# Mutating a nanobody against the toxin HicA

The starting design is a 121-residue nanobody that sits across the β-strands of the bacterial toxin HicA and reaches an adjacent helix with its CDR3 loop. All structures and binding outcomes here are computed from models of the complex, not measured.

Target sequence: MINPLTPRDIVQKLRALGFSGPYPGGNHQYMVKGSLKVRIPNPHHGQTISVGLVNKIIRQAGLTEEEWEKA

Starting nanobody: QVQLVESGGGLVQAGGSLRLSCAASGFTFSDDEMWWYRQAPGKEREWVAAISVRDNTTWYADSVKGRFTISRDNAKNTVYLQMNSLKPEDTAVYYCNVSRPIDEIDLEDYWGQGTQVTVSA

The predicted pose of the binder on its target:
Amino acid sequence: MINPLTPRDIVQKLRALGFSGPYPGGNHQYMVKGSLKVRIPNPHHGQTISVGLVNKIIRQAGLTEEEWEKA
Amino acid sequence: QVQLVESGGGLVQAGGSLRLSCAASGFTFSDDEMWWYRQAPGKEREWVAAISVRDNTTWYADSVKGRFTISRDNAKNTVYLQMNSLKPEDTAVYYCNVSRPIDEIDLEDYWGQGTQVTVSA
Repeated sequence: MINPLTPRDIVQKLRALGFSGPYPGGNHQYMVKGSLKVRIPNPHHGQTISVGLVNKIIRQAGLTEEEWEKA
Repeated sequence: QVQLVESGGGLVQAGGSLRLSCAASGFTFSDDEMWWYRQAPGKEREWVAAISVRDNTTWYADSVKGRFTISRDNAKNTVYLQMNSLKPEDTAVYYCNVSRPIDEIDLEDYWGQGTQVTVSA
């Protein structure tokens, strides 16, 4: 099951899956792996990212839901 | 229409330097991040350096830190990559890239045609 997560949680999961980062950009952070570039919203002070946006991140990262949940 | 044109590549001996340029047209820099990637023969394209045009924050792949410097000139809509202390493993086609947001998460990528950098031993 996909849940809302903080940007920090998302970064930690992506690192476990072989992405490097985070790399700061203006209003967003990026995680990269090979040719993949995943953009993560950079909300102020610990707010979670909605399930809809988390699902988009998983898709951009080229991941299955199973891979994401095990990380 | 967004266009990116790389230039400045060439043949250089190990230890040498090159400066790449990426001229952008069809948009004016705003909140975009500009990226340099490279692709060696038989390898996946990999990230090299990036700059936030909003606040000049820069970041680099570990393999090039301390040797490469990314910079920009917004008046010319141009991004540069200064490459020093070049090694044969830096040999690749270098690509300029901008990713423009479609929405909060999704991006549309634009790429140049690339410029060849060849570093001889």

Residues are numbered sequentially along each chain, without an antibody numbering scheme. Those belonging to HicA are labelled as target residues, and all others are the nanobody's.

W35, W47 and W59 lay their rings against the strands, around target Y23, Y30 and V32. E33 hydrogen-bonds to target Y30, while N97 and S99 do the same to target K37. Further along CDR3, the backbone binds target R39, I105 rests against target P41, L53, K56 and I57, and D103 and D106 form salt bridges with the helix.

Each mutant is made from, and compared with, the working design, meaning the best one so far.

## Mutant 1: S52T, S99R, D103N, L107S

Together, these mutations are predicted to diminish binding, and the mutant is set aside. It has no reliable pose, so only the old contacts offer clues. S99R puts a positive charge where serine hydrogen-bonded to target K37, D103N removes the charge paired with target K56, and L107S shortens a side chain lying against target R39. Any of these could matter, while S52 in CDR2 only grazed the target.

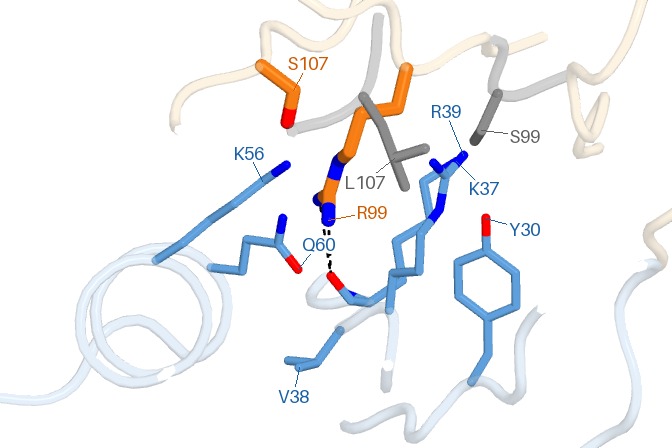
S99R and L107S near target K37 and R39, with old side chains in gray, new ones in orange and target residues in blue. Only one of the repeated predictions is pictured each time, with dashes for its possible hydrogen bonds; the text counts only contacts that most of the models share.

## Mutant 2: E104D

E104D leaves predicted binding about the same and is not kept. The glutamate in CDR3 lay against target P41 and L53 and made backbone hydrogen bonds to target H28 and R39. The shorter aspartate only brushes target R39, which suggests that those contacts are dispensable here.

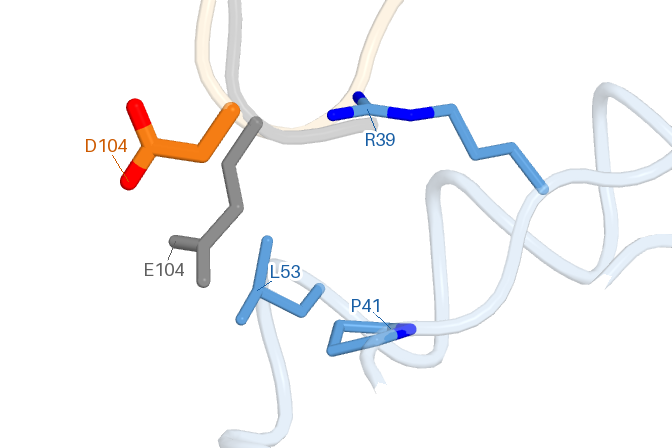
E104D with target R39, P41 and L53.

## Mutant 3: F29S, E33V, S99T

With these mutations the modelled interface improves, and the mutant becomes the working design. In CDR1, V33 gives up the glutamate's hydrogen bonds but still lies against target G25 and Y30, a glycine and a ring that plausibly suit a small nonpolar neighbor. T99 keeps the hydrogen bond to target K37 and, with its extra methyl group, also presses against that lysine. Position 29 has no lasting contact either way.

Nearby, Y37 gains a hydrogen bond to target K37, although D103 loses its salt bridge. No single mutation can be given the credit.

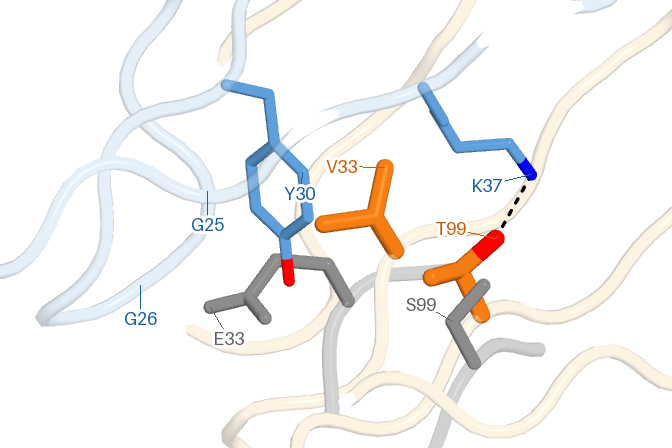
E33V and S99T with target G25, G26, Y30 and K37.

## Mutant 4: N97R, P101S, D103E, E104K

This CDR3 combination is predicted to destabilize the complex severely and is discarded. No dependable pose emerges. N97R and E104K bring positive charge to positions that contacted target K37 and R39, so repulsion is a reasonable guess. P101S also removes a rigid ring from beside target H28 and R39, and D103E lengthens a residue that bound through its backbone.

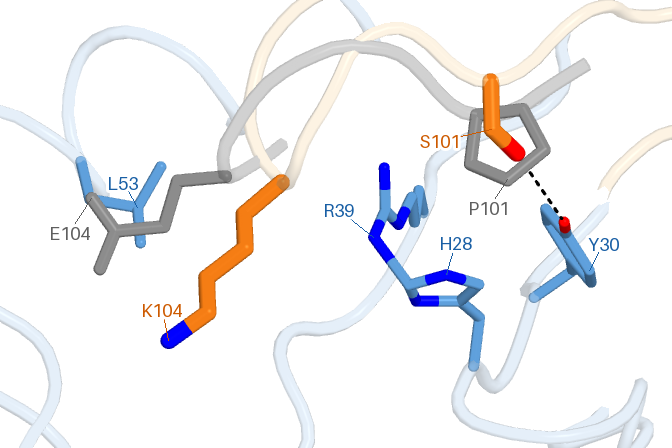
E104K and P101S with target H28, Y30, R39 and L53.

## Mutant 5: I105F

On its own, I105F is predicted to diminish binding, so isoleucine stays. Phenylalanine still reaches target P41 and L53 but loses target K56 and I57, and neighboring D106 loses a hydrogen bond to target Q60. Both side chains are hydrophobic, so the likely difference is shape: the flat ring seems to fit this helix less well than branched isoleucine.

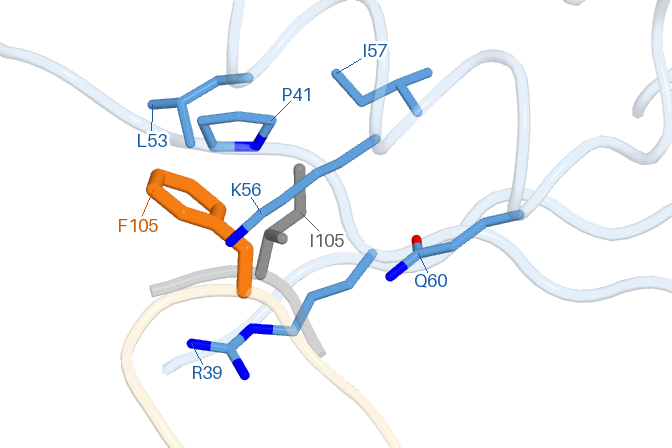
I105F with target P41, L53, K56, I57 and Q60.

## Mutant 6: T99Q, E104A, D109M

The modelled interface deteriorates sharply, leaving the working design unchanged. The mutant cannot be placed with confidence. T99Q replaces the compact partner of target K37, and D109M removes a salt bridge to the same lysine, so the two may compound each other. E104A also trims a side chain that touched target L53.

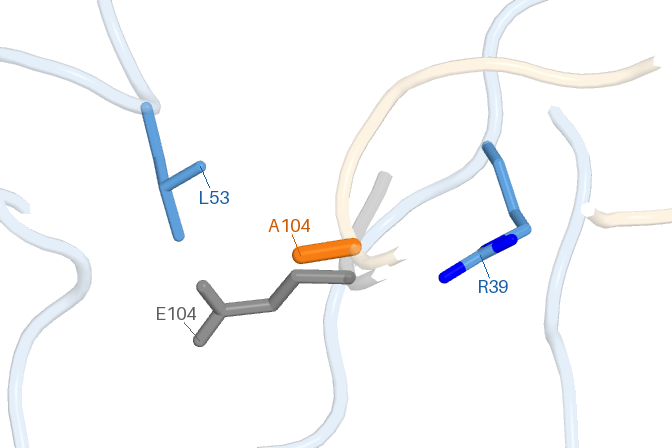
E104A near target R39 and L53, with the mutant laid onto the earlier design's pose.

## Mutant 7: W59V, I105Q, D106E

These substitutions are predicted to destabilize the complex and are dropped. In CDR2, tryptophan covered target Y23, P24 and G25, whereas valine reaches only the tyrosine. Q105 adds hydrogen bonds to target R39 and Q60 but no longer packs against target P41 or I57. E106 keeps its charge yet loses the salt bridge to target K56. The new polar contacts apparently fail to offset these losses.

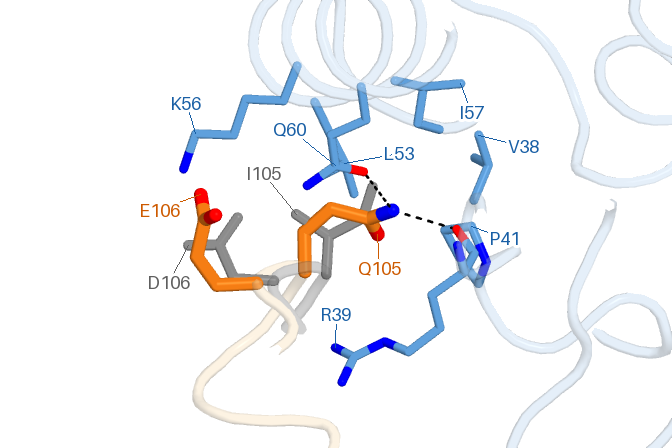
I105Q and D106E with target R39, P41, K56, I57 and Q60.

## Mutant 8: S52Y, R54K, T57S

This CDR2 mutant is predicted to diminish binding and is not carried forward. Y52 extends its contact from target G25 to G26, with a hydrogen bond to the latter's backbone, but K54 loses arginine's contact with target G26. Position 57 stays marginal. V33 and P101 also lose packing, so the bulky tyrosine may be disturbing the wider fit.

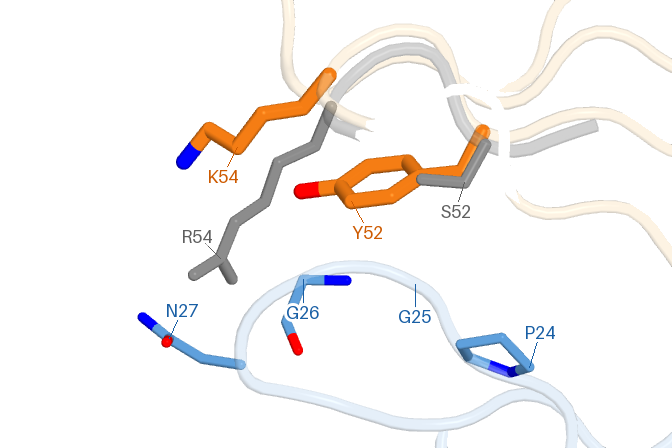
S52Y and R54K with target P24, G25, G26 and N27.

## Mutant 9: R100K

R100K is predicted to boost binding and joins the working design. Neither arginine nor lysine at this CDR3 position makes a persistent contact with HicA, so the contacts do not explain the gain. An indirect effect on the loop's shape is possible.

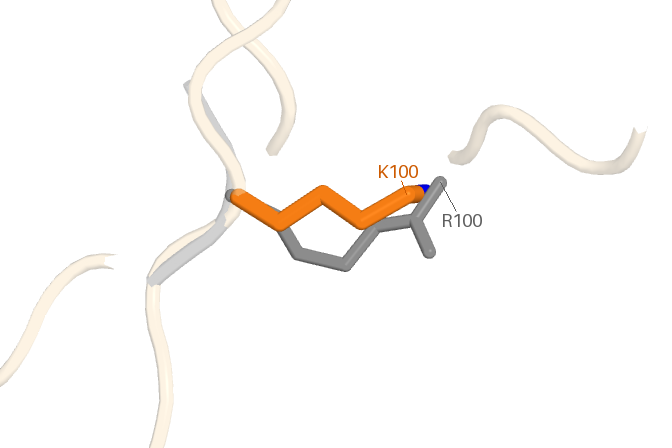
R100K, with no target residue close enough to be drawn.

## Mutant 10: R54K, I105L, L107F, D109T

Here the modelled interface deteriorates greatly, and none of the mutations is kept. L105 gains target H28 and I40 while losing target K56, and F107 covers the same residues as leucine did, target Y30, K37 and R39. K54 slips away from target G26. T109 cannot form the aspartate's salt bridge to target K37, and Y37 loses its hydrogen bond there too. Poorer pairing of this lysine may outweigh the added packing.

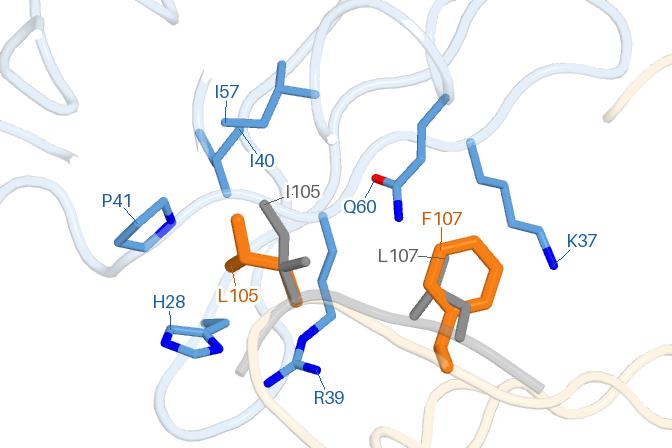
I105L and L107F with target H28, K37, R39, I40, P41 and I57.

## Mutant 11: V33F, W35D, D106Y

These mutations are predicted to destabilize the complex strongly, so the working design stands. No trustworthy pose is found. V33F may crowd target G25 and Y30, W35D swaps a broad ring over target V32 and K37 for a small acid, and D106Y removes a charge paired with target K56. Their effects cannot be separated.

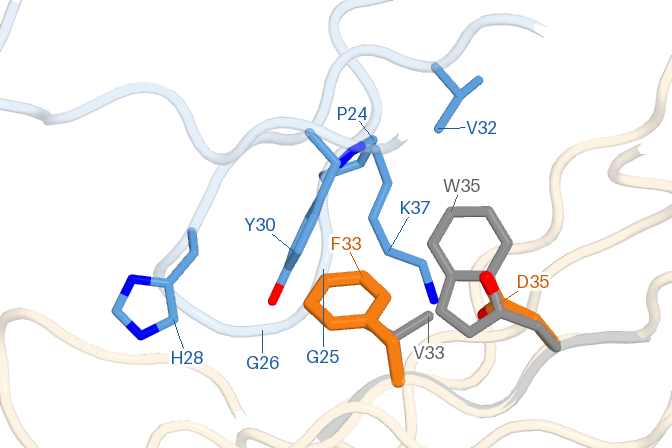
V33F and W35D near target G25, Y30, V32 and K37, with the mutant laid onto the earlier design's pose.

## Mutant 12: P101N, L107Q, D109G

This set is predicted to diminish binding greatly and is set aside. N101 hydrogen-bonds to target R39 but gives up proline's packing against target H28 and R39. Q107 leaves the surface formed by target Y30, K37 and R39, and G109 abandons the salt bridge to target K37. Lysine and arginine have long hydrocarbon stems, which may explain why proline and leucine sit well against them.

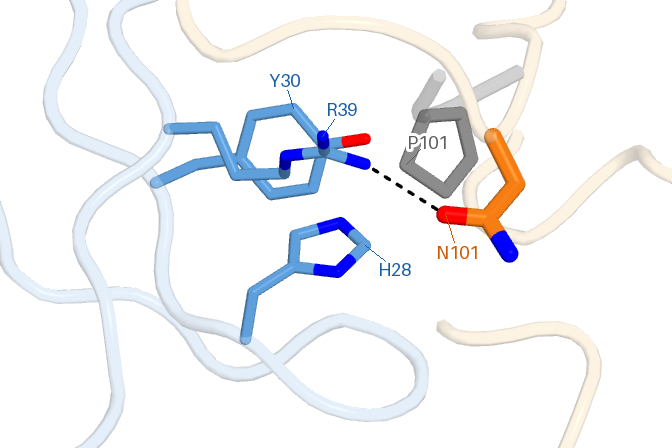
P101N with target H28, Y30 and R39.

## Mutant 13: S52F, T99E, P101S, D106E

The modelled interface deteriorates markedly, and the mutant is discarded. E99 does form a salt bridge to target K37 and a hydrogen bond to target Y30, but Y37 loses its own bond to that lysine. F52 trades a hydrogen bond to the target G26 backbone for packing, and S101 trades packing for a hydrogen bond to target R39. E106 again lacks the salt bridge to target K56, suggesting that side-chain length matters as well as charge.

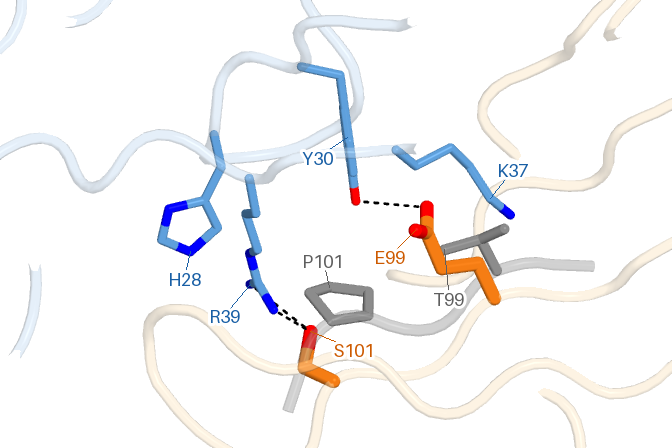
T99E and P101S with target H28, Y30, K37 and R39.

## Mutant 14: S30I, S52N, T57D

Predicted binding is essentially unchanged, and the working design is retained. N52 hydrogen-bonds to the backbone of target P24, where serine bound that of target G26. D57 touches target P24 as threonine did, and I30 in CDR1 makes no lasting contact. This edge of the interface appears to tolerate some polar exchanges.

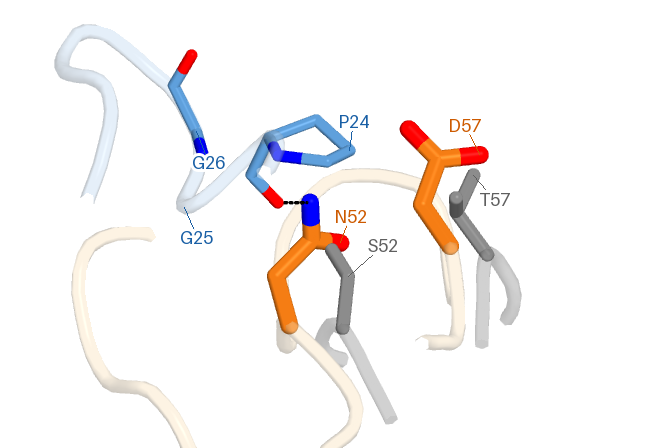
S52N and T57D with target P24, G25 and G26.

## Mutant 15: P101L, I102L, D109W

A large destabilization of the complex is predicted, and these mutations are dropped. The model settles on no credible pose. P101L removes proline's backbone constraint beside I102, whose backbone bound target R39, so the loop may rearrange even though I102L is conservative. D109W also removes the salt bridge to target K37.

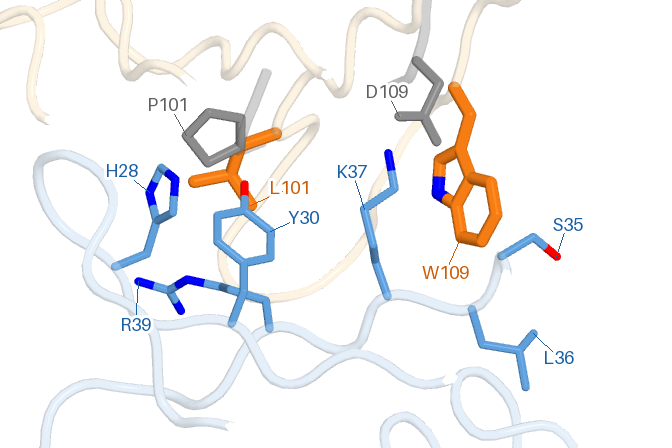
P101L and D109W with target H28, Y30, K37 and R39.

## Mutant 16: R54Y, W59I, N97E

The modelled interface deteriorates steeply, so the working design stays. Y54 lies against target G26 as arginine did, while I59 keeps target Y23 but loses target P24. E97 converts a hydrogen bond to target K37 into a salt bridge, yet Y37 stops packing against that lysine. The smaller residue at 59 or an extra acid near D109 could be responsible.

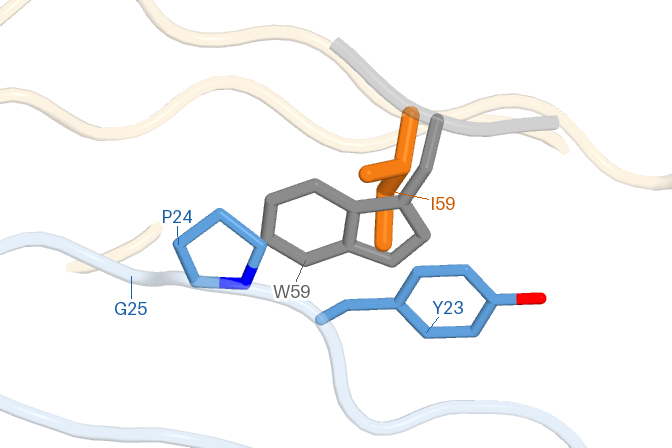
W59I with target Y23, P24 and G25.

## Mutant 17: E104D

In the current working design, E104D again leaves the modelled interface about as good as before and is not adopted. This time aspartate retains the contacts with target R39 and L53 and adds a salt bridge to target K56. A new salt bridge alone does not guarantee a predicted gain.

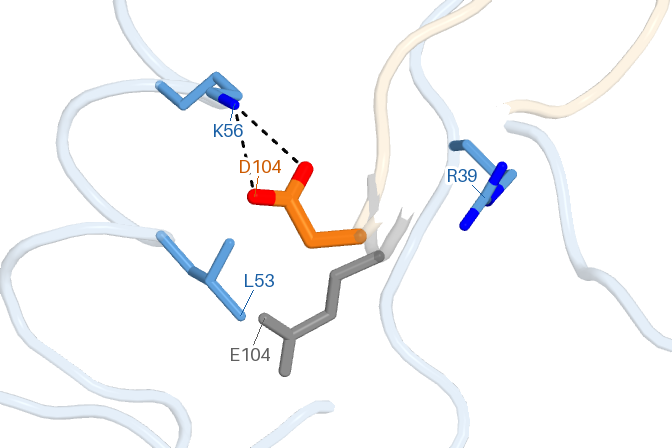
E104D with target R39, L53 and K56.

## Mutant 18: T28I, I102V, D103G, E104D

This combination is predicted to stabilize the complex and becomes the working design. D104 again pairs with target K56, and G103 keeps the backbone hydrogen bond to target R39 without needing a side chain. V102 loses its backbone bond to that arginine, and I28 in CDR1 makes no lasting contact. Because E104D alone was neutral, the gain probably involves the other mutations. Glycine may let the loop settle more comfortably, but no mutant tests it alone.

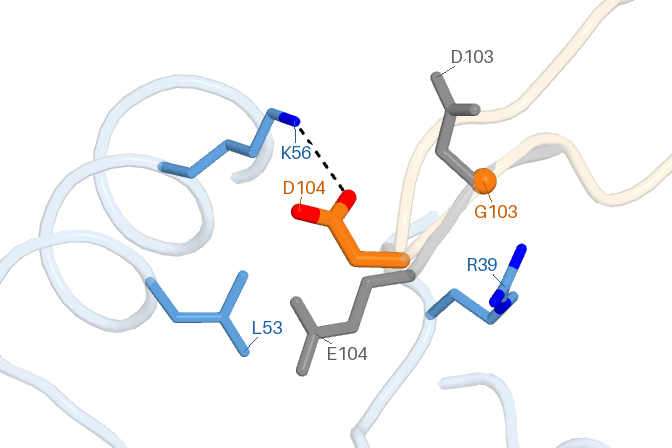
E104D and D103G with target R39, L53 and K56.

## What HicA asks of a binder

The best design is mutant 18, which carries T28I, F29S, E33V, S99T, R100K, I102V, D103G and E104D. Its interface is modelled with confidence and is predicted to be far better than the starting one.

Final nanobody: QVQLVESGGGLVQAGGSLRLSCAASGFISSDDVMWWYRQAPGKEREWVAAISVRDNTTWYADSVKGRFTISRDNAKNTVYLQMNSLKPEDTAVYYCNVTKPVGDIDLEDYWGQGTQVTVSA

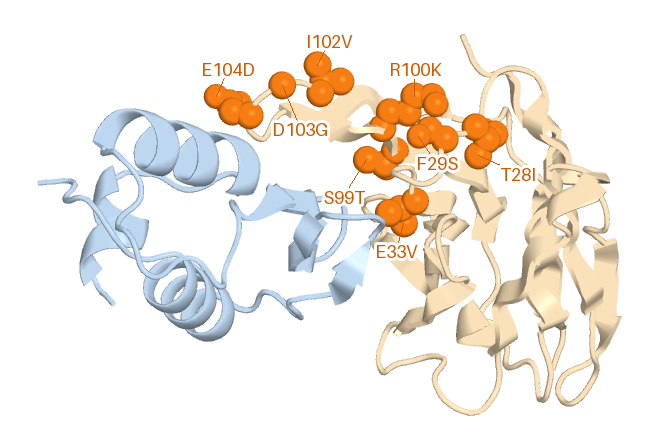
The final complex, with the target in pale blue, the nanobody in pale orange and side chains that differ from the start as orange spheres.

The predictions favor a binder that surrounds target K37 with hydrogen-bonding partners, here Y37, N97 and T99, and with the acid D109. Every mutant that replaces D109 fares much worse, though always alongside other mutations. Across the strands, the favored arrangement has small nonpolar V33 beside target Y30, the broad rings of W35, W47 and W59 over target Y23 and V32, and a small polar residue at 52.

Around target R39, the models favor P101 and L107 for packing, with the CDR3 backbone supplying hydrogen bonds. At the helix they favor branched isoleucine at 105, an acid at 104 and short aspartate at 106, facing target K56.

The predictions argue most directly against phenylalanine at 105. With less certainty, since these changes came in groups, they also discourage long side chains at 97 and 99, positive charge facing target K37 or R39, rings at 52, shrinking W59, and replacing P101 or D106.